Engineer: The surface this minibinder covers, on gamma-glutamylcyclotransferase from Sphingomonadales, is a polar, arginine-rich patch of loops, strands and helices.

The target sequence is: MQGASDTMIVCLGWGSLIWSPRSLPNDGEWRGDGPRLPIEFARVASDQRLTLVIHENSPPVTVLWTRMTSSSLDEAVEALAVREGCSRESIGFWSEAHSSAHPKIREIENWAKDRELESVVWTALRPGFPGKRGTPITCREALDHLSGLEGNQRAVAEKYVRKAPVQTATPYRAEIERAFGWTPI

The starting binder is: MFADMSDDELFRLFEILKREYDRNEREGFDEELDNALDYLLYEIFNELWRRHGPEIRDQLPFDTYH

Folding the sequences together gives this model.
Amino acid sequence: MQGASDTMIVCLGWGSLIWSPRSLPNDGEWRGDGPRLPIEFARVASDQRLTLVIHENSPPVTVLWTRMTSSSLDEAVEALAVREGCSRESIGFWSEAHSSAHPKIREIENWAKDRELESVVWTALRPGFPGKRGTPITCREALDHLSGLEGNQRAVAEKYVRKAPVQTATPYRAEIERAFGWTPI
Amino acid sequence: MFADMSDDELFRLFEILKREYDRNEREGFDEELDNALDYLLYEIFNELWRRHGPEIRDQLPFDTYH
């Protein structure tokens, strides 16, 4: 068996992983030709940012990917959980041997096989408001939430939306841009 | 009432609730319990944010970086 450096473990990204990877052990490059996944600004995080998650009924966008420098799938899952500040149960994964039960596994599997990847990890946090995870946020609810933010929470929320990759061009993003002028930066 | 609790009490309560939150996700997931704990952690987090500002995110990594 070849050494661990021959392993092709990738992480998908569509939000702050791209501009602020923090502790993520990756090769430092994000490629823009990932799978098409239904991503939307549909989760209100603990710090009140409106964050990007897989949202099953949303139109798909092409997400980004990076090569992980982890030695194994288990290490990659742990590293992403640490970076996200969430439990490992909120990390999606795929490999030929086993995969998580998170939504959109088939689309990710197809993309990974076309690229002869060993495994893929991604952040699979659920949509919703605090205390209501699993219940989708509507566009009207998303706009109302952002409209009510002030001070530091509004500044942090604005930065998150504006720094999201340009290719993460979701319907809610278009409405946020119209309502608040929060165009990509 | 979180507004009446000291910082030490809030940090300790957050730790207790976060431990149960993580246990529930790992062991026999109960969605109703998950959402109750998620809401309480959110409320404590935001009370500490109100007191101390955004730097609290570095002390309480909870849904703050993705």
């Amino acid at each position: 068996m070849q050494g661990a450096s021959d392993t092709m473990i990738v992480c998908l990204g569509w939000g702050s992983l791209i501009w602020s990877p923090r502790s993520l052990p990756n090769d430092g490059e994000w490629r823009g030709d990932g799978p098409r996944l239904p991503i939307e600004f549909a989760r209100v995080a603990s710090d009140q940012r409106l964050t990007l998650v897989i949202h099953e009924n949303s139109p798909p966008v092409t997400v980004l990917w990076t090569r992980m420098t982890s030695s194994s799938l288990d290490e990659a899952v742990e590293a992403l959980a640490v970076r996200e500040g969430c439990s490992r149960e909120s990390i999606g994964f795929w490999s030929e041997a086993h995969s998580s039960a998170h939504p959109k596994i088939r689309e990710i599997e197809n993309w990974a096989k076309d690229r002869e990847l060993e495994s893929v990890v991604w952040t699979a946090l659920r949509p919703g408001f605090p205390g209501k995870r699993g219940t989708p946020i509507t566009c009207r609810e998303a706009l109302d939430h952002l409209s009510g933010l002030e001070g530091n929470q509004r500044a942090v929320a604005e930065k998150y939306v504006r720094k999201a990759p340009v290719q993460t061009a979701t319907p809610y993003r278009a409405e946020i841009e119209r309502a608040f002028g929060w165009t990509p930066i | 009432m979180f507004a009446d609790m000291s910082d030490d009490e809030l940090f300790r309560l957050f730790e207790i609730l976060k431990r149960e939150y993580d246990r529930n996700e790992r062991e026999g997931f109960d969605e109703e319990l998950d959402n109750a704990l998620d809401y309480l952690l959110y409320e404590i987090f935001n009370e500490l944010w109100r007191r101390h500002g955004p730097e609290i995110r570095d002390q309480l990594p909870f849904d703050t970086y993705h």

Analyst: The binder lays its second helix and its tail across that patch. All structures and binding changes here are computational predictions, not observations. Mutated residues are always the binder's, and the partners they touch are the target's.

Engineer: The first trial changes glutamate 31 to arginine, tyrosine 39 to histidine, tyrosine 42 to arginine and histidine 66 to tyrosine. Glu31 pairs with Arg126, Tyr39 grazes Pro130, Tyr42 rests on Ser46, Gln48 and Pro130, and His66 contacts Thr51 and Glu84. Would you expect these to help engagement?

Analyst: No, they should hinder it greatly, and no reliable pose emerges. Arginine at 31 may repel the target's Arg126, but its effect isn't isolated.

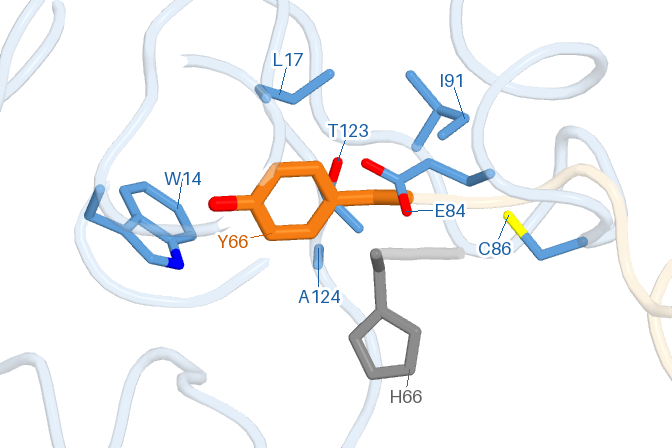
Histidine 66 to tyrosine, overlaid on the earlier pose, with the old side chain gray, the new orange, and target residues including Trp14 and Glu84 blue. Throughout, dashed lines are the polar contacts of just the one model drawn; the text goes by what most predictions agree on, which may be fewer bonds.

Engineer: Back on the starting binder, Asp38 forms a salt bridge with Arg133 and hydrogen-bonds to Gly131's backbone. What would you anticipate from aspartate 38 to glutamate?

Analyst: A large predicted decline. Glu38 keeps both partners and adds Arg43, but the binder's Asn35, Tyr42 and Asn46 lose contacts. The extra methylene may nudge the helix out of place.

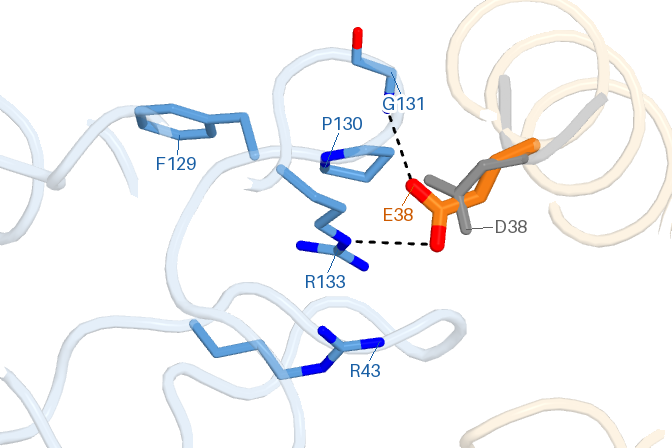
Aspartate 38 to glutamate, with target Arg43, Gly131 and Arg133.

Engineer: The binder's Asn46 hydrogen-bonds to Gln48, Gln153 and the backbone of the target's Ser46. Is binding impaired by asparagine 46 to glutamine?

Analyst: Not at all; it's predicted to be enhanced, and the mutation carries forward. Gln46 keeps those bonds, and the binder's Tyr42 gains one to Gln48. The longer amide probably reaches the same partners more comfortably.

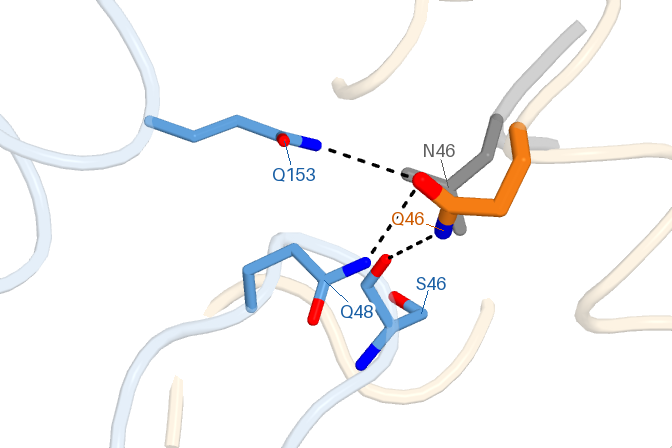
Asparagine 46 to glutamine, with target Ser46, Gln48 and Gln153.

Engineer: How would you classify glutamate 25 to aspartate, phenylalanine 29 to tryptophan, glutamine 46 to alanine and aspartate 63 to glutamine? Glu25 bonds to Ser87, Phe29 brushes Arg126, Gln46 holds its polar network, and Asp63 bridges Arg43 and Arg133.

Analyst: Strongly detrimental to predicted affinity. Asp25 keeps Ser87, but Trp29 and Ala46 have no stable partners, and neutral Gln63 bonds to Arg43 without either salt bridge. The losses at 46 and 63 are plausible causes.

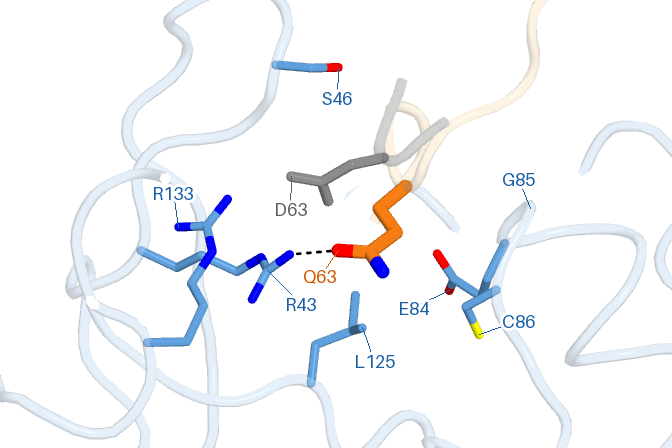
Aspartate 63 to glutamine, with target Arg43, Gly85 and Arg133.

Engineer: Would glutamine 46 to tyrosine alone help, replacing the amide that links Ser46, Gln48 and Gln153?

Analyst: No, it should hinder engagement severely. The ring lies against Gln48 but makes none of those hydrogen bonds, suggesting that this site rewards polar bonding over bulk.

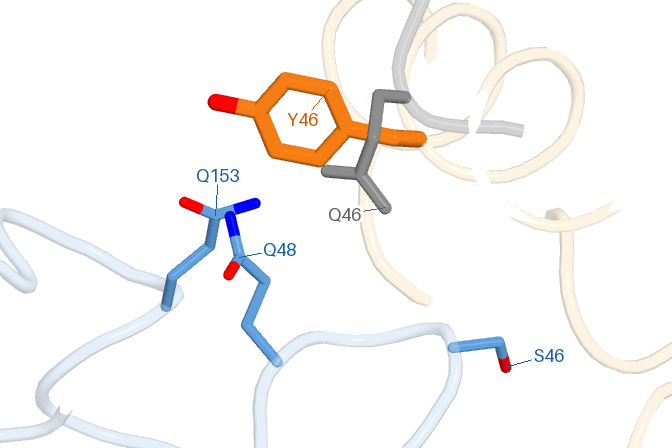
Glutamine 46 to tyrosine, with target Ser46, Gln48 and Gln153.

Engineer: What would you anticipate from proline 54 to serine, arginine 57 to histidine, threonine 64 to histidine and histidine 66 to glutamine? Pro54 touches Asn152, Arg57 pairs with Asp47, Thr64's backbone bonds to Arg49, and His66 nestles against Thr51, Glu84 and Leu125.

Analyst: A decline in modelled binding. Ser54 hardly reaches Asn152, His64 keeps the backbone bond, and Gln66 shifts toward Trp14 and Leu17. His57 trades the salt bridge for a hydrogen bond, which may contribute.

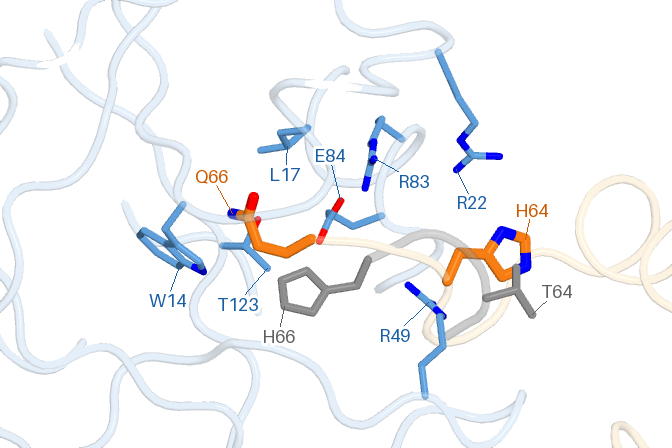
Histidine 66 to glutamine and threonine 64 to histidine, with target Trp14, Leu17 and Arg49.

Engineer: Is binding impaired by glutamate 25 to lysine, glutamine 46 to glutamate, proline 61 to valine and aspartate 63 to threonine? Glu25 meets Ser87 and Glu89, Gln46 bonds to Gln48 and Gln153, Pro61 skims Gly85, and Asp63 holds Arg43 and Arg133.

Analyst: Yes, badly, in the prediction, and the binder's placement is uncertain. Removing the hydrogen-bond donor at 46 and the charge at 63 could both matter.

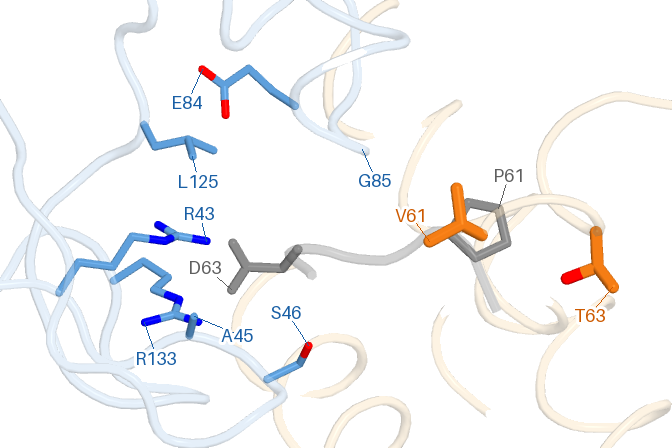
Aspartate 63 to threonine and proline 61 to valine, overlaid on the earlier pose, with target Arg43, Gly85 and Arg133.

Engineer: Classify tryptophan 49 to tyrosine, proline 61 to leucine, phenylalanine 62 to asparagine and tyrosine 65 to tryptophan. Trp49 covers Asp47 and Gln153, Pro61 lies near Gly85, Phe62 touches Ser46, and Tyr65 leans on Arg22.

Analyst: Highly detrimental to computed affinity. Without a trustworthy pose, the contacts can't explain why.

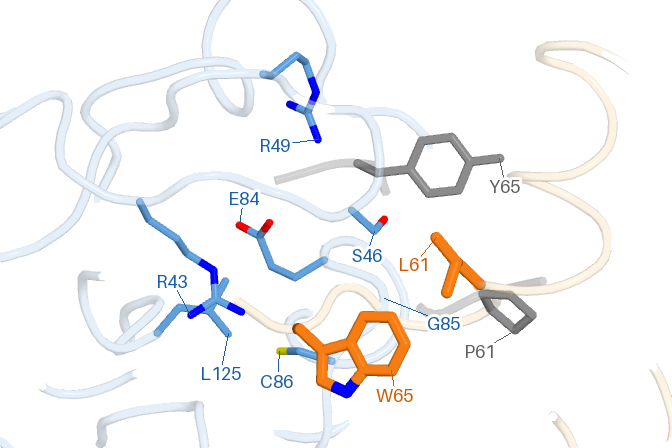
Tyrosine 65 to tryptophan and proline 61 to leucine, overlaid on the earlier pose, with target Arg49, Glu84 and Gly85.

Engineer: Would phenylalanine 29 to leucine, phenylalanine 45 to glutamine, arginine 57 to lysine and phenylalanine 62 to alanine help? Phe29 grazes Arg126, Phe45 covers Ser46 and Asp47, Arg57 pairs with Asp47, and Phe62 rests on Ser46.

Analyst: No, engagement should suffer greatly. Lys57 keeps the salt bridge and Gln45 bonds to Ser46, while Leu29 and Ala62 touch little. Losing the aromatic cover around the target's Ser46 may be the cost.

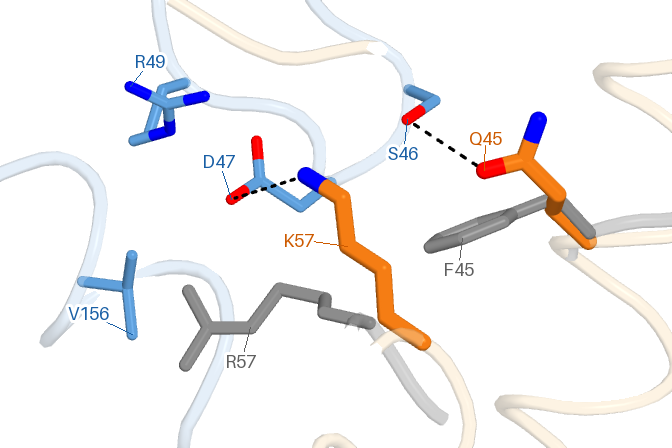
Arginine 57 to lysine and phenylalanine 45 to glutamine, with target Ser46 and Asp47.

Engineer: What would you anticipate from arginine 57 to leucine alone, at that salt bridge to Asp47?

Analyst: A steep predicted decline, with no dependable pose. Leucine cannot pair with a carboxylate, so the salt bridge probably helps anchor the binder.

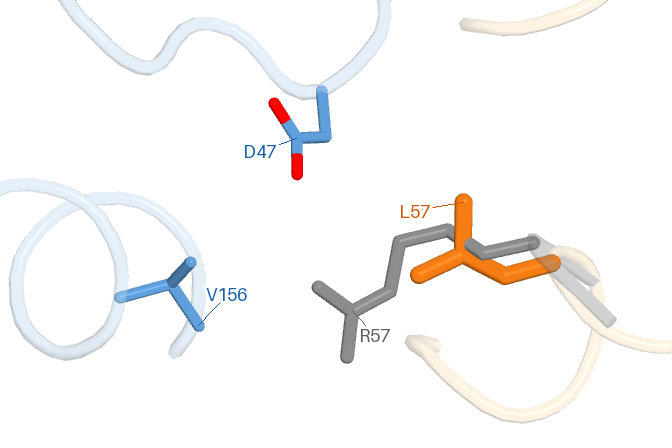
Arginine 57 to leucine, with target Asp47 and Val156.

Engineer: Is binding impaired by aspartate 22 to glutamate, tryptophan 49 to phenylalanine, aspartate 63 to glutamate and tyrosine 65 to histidine? Asp22 brushes Ser87, Trp49 covers Asp47 and Gln153, Asp63 holds Arg43, Arg133 and Ser46, and Tyr65 meets Arg22.

Analyst: Yes, it's predicted to be impaired. Glu22, Phe49 and His65 retain those partners. Glu63 keeps its salt bridges, but its hydrogen bonds move from Ser46 to Arg49, Glu84 and Gly85, so a displaced tail may contribute.

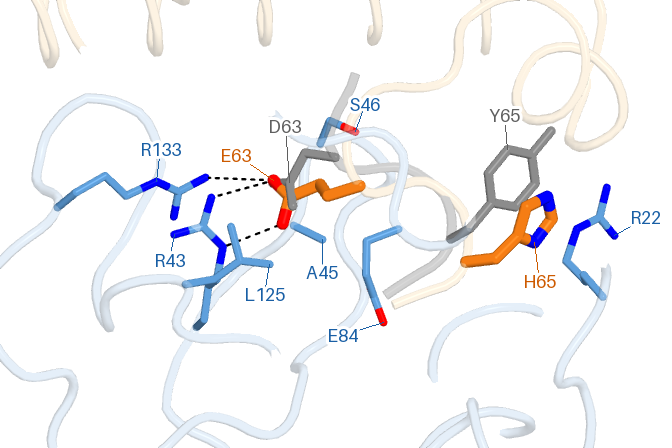
Aspartate 63 to glutamate and tyrosine 65 to histidine, with target Arg22, Arg43 and Arg133.

Engineer: Classify tyrosine 42 to phenylalanine, phenylalanine 62 to histidine, tyrosine 65 to glycine and histidine 66 to proline. Tyr42 bonds to Gln48, Phe62 touches Ser46, Tyr65 leans on Arg22, and His66 contacts Thr51, Glu84 and Leu125.

Analyst: Enhancing, by prediction, so all four join Gln46 in the best design so far. Phe42 still covers Ser46, Gln48 and Pro130. Backbone bonds link His62 to Ser46, Gly65 to Arg22 and Arg83, and Pro66 to Ser16 and Arg49. Flexible glycine beside rigid proline may seat the tail better, though no single mutation can be credited.

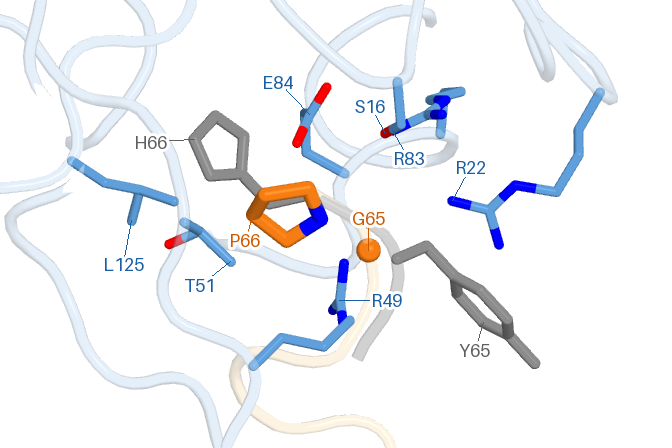
Histidine 66 to proline and tyrosine 65 to glycine, with target Ser16, Arg22, Arg49 and Arg83.

Engineer: Would asparagine 35 to leucine, glutamine 46 to leucine, arginine 57 to glutamate and proline 66 to methionine help that design? Asn35 bonds to the Lys132 and Arg133 backbone, Gln46 to Gln48 and Gln153, Arg57 pairs with Asp47, and Pro66 touches Thr51.

Analyst: No, they should hinder it greatly, and the pose is unresolved. Leucine side chains cannot replace the amides' hydrogen bonds, and Glu57 probably repels the target's Asp47.

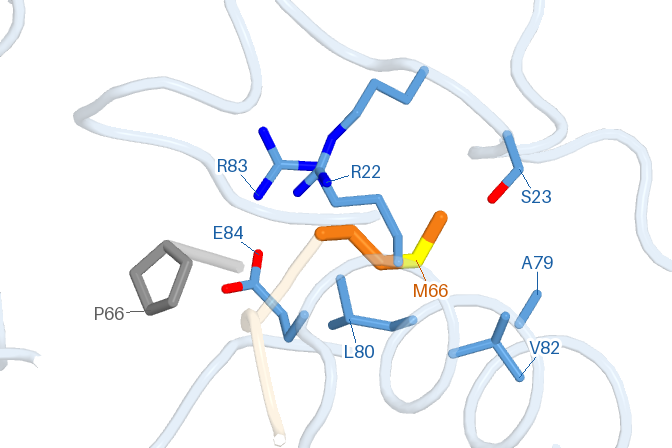
Proline 66 to methionine, overlaid on the earlier pose, with target Arg22, Arg83 and Glu84.

Engineer: What would you anticipate from aspartate 34 to tryptophan, aspartate 38 to tyrosine, tryptophan 49 to glutamine and glycine 65 to tyrosine? The aspartates pair with Arg126 and Arg133 respectively, Trp49 covers Asp47 and Gln153, and Gly65 bonds to Arg22 and Arg83.

Analyst: A large drop in expected binding, with no convincing pose. Replacing the acids with bulky rings likely leaves the target's arginines less well matched.

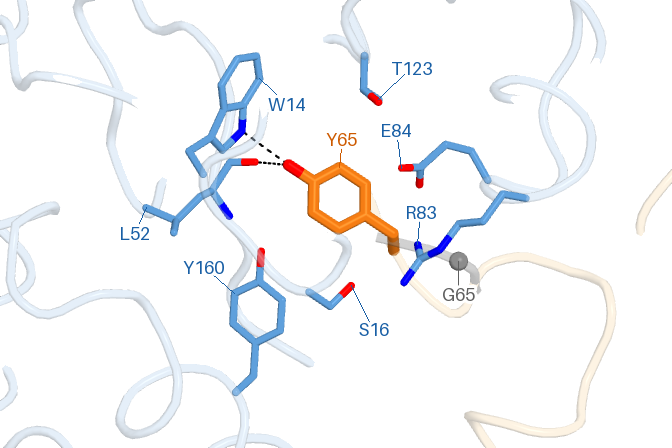
Glycine 65 to tyrosine, with target Trp14, Ser16, Arg83 and Glu84.

Engineer: Is binding impaired by asparagine 35 to glutamate, phenylalanine 45 to methionine, arginine 57 to lysine and glycine 65 to lysine? Asn35 grips the loop around Lys132, Phe45 and Arg57 meet Asp47, and Gly65 bonds to Arg22 and Arg83.

Analyst: Yes, severely, as modelled, and the binder can't be placed reliably. Lys65 may bring positive charge too near the target's arginines, but the cause is uncertain.

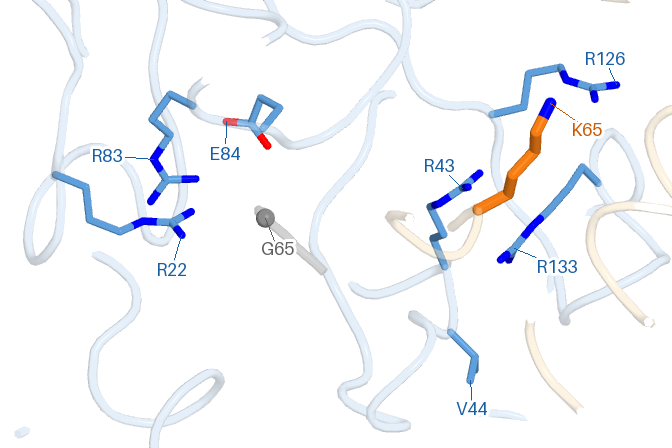
Glycine 65 to lysine, overlaid on the earlier pose, with target Arg22, Arg43 and Arg83.

Engineer: Which design is best overall?

Analyst: The predictions favor the one combining asparagine 46 to glutamine, tyrosine 42 to phenylalanine, phenylalanine 62 to histidine, tyrosine 65 to glycine and histidine 66 to proline: MFADMSDDELFRLFEILKREYDRNEREGFDEELDNALDYLLFEIFQELWRRHGPEIRDQLPHDTGP

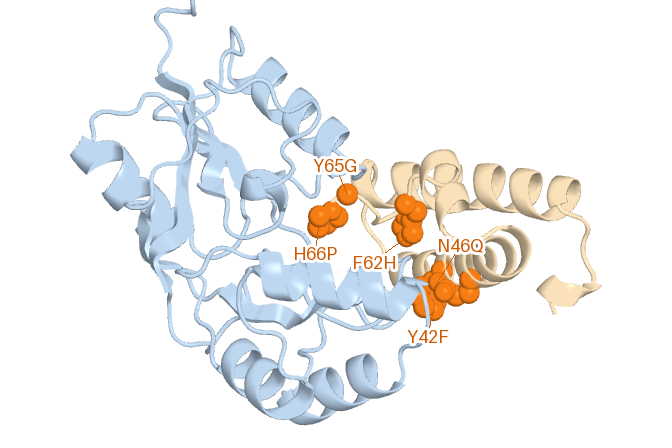
The final complex, with the target pale blue, the binder pale orange, and side chains that differ from the start as orange spheres.

Engineer: So what does this target want from a binder?

Analyst: The predictions favor matched charges and amides of suitable length. Single mutations give the clearest evidence: glutamine at binder position 46 for the target's Ser46, Gln48 and Gln153, the short aspartate at 38 for Arg133, and arginine at 57 for Asp47.

Contacts and grouped mutations support the rest less directly. They favor acids at 31 and 34 facing Arg126, aspartate at 63 between Arg43 and Arg133, and asparagine at 35 against the target's loop backbone. Aromatic rings at 42, 45 and 49 cover the target's Ser46 to Gln48 stretch, while a tail ending in glycine and proline bonds through its backbone.

The predictions argue against adding positive charge near the target's arginines, replacing polar anchors with hydrophobic side chains, and assuming that a conservative mutation is harmless: one extra methylene improves modelled binding at 46 and sharply reduces it at 38.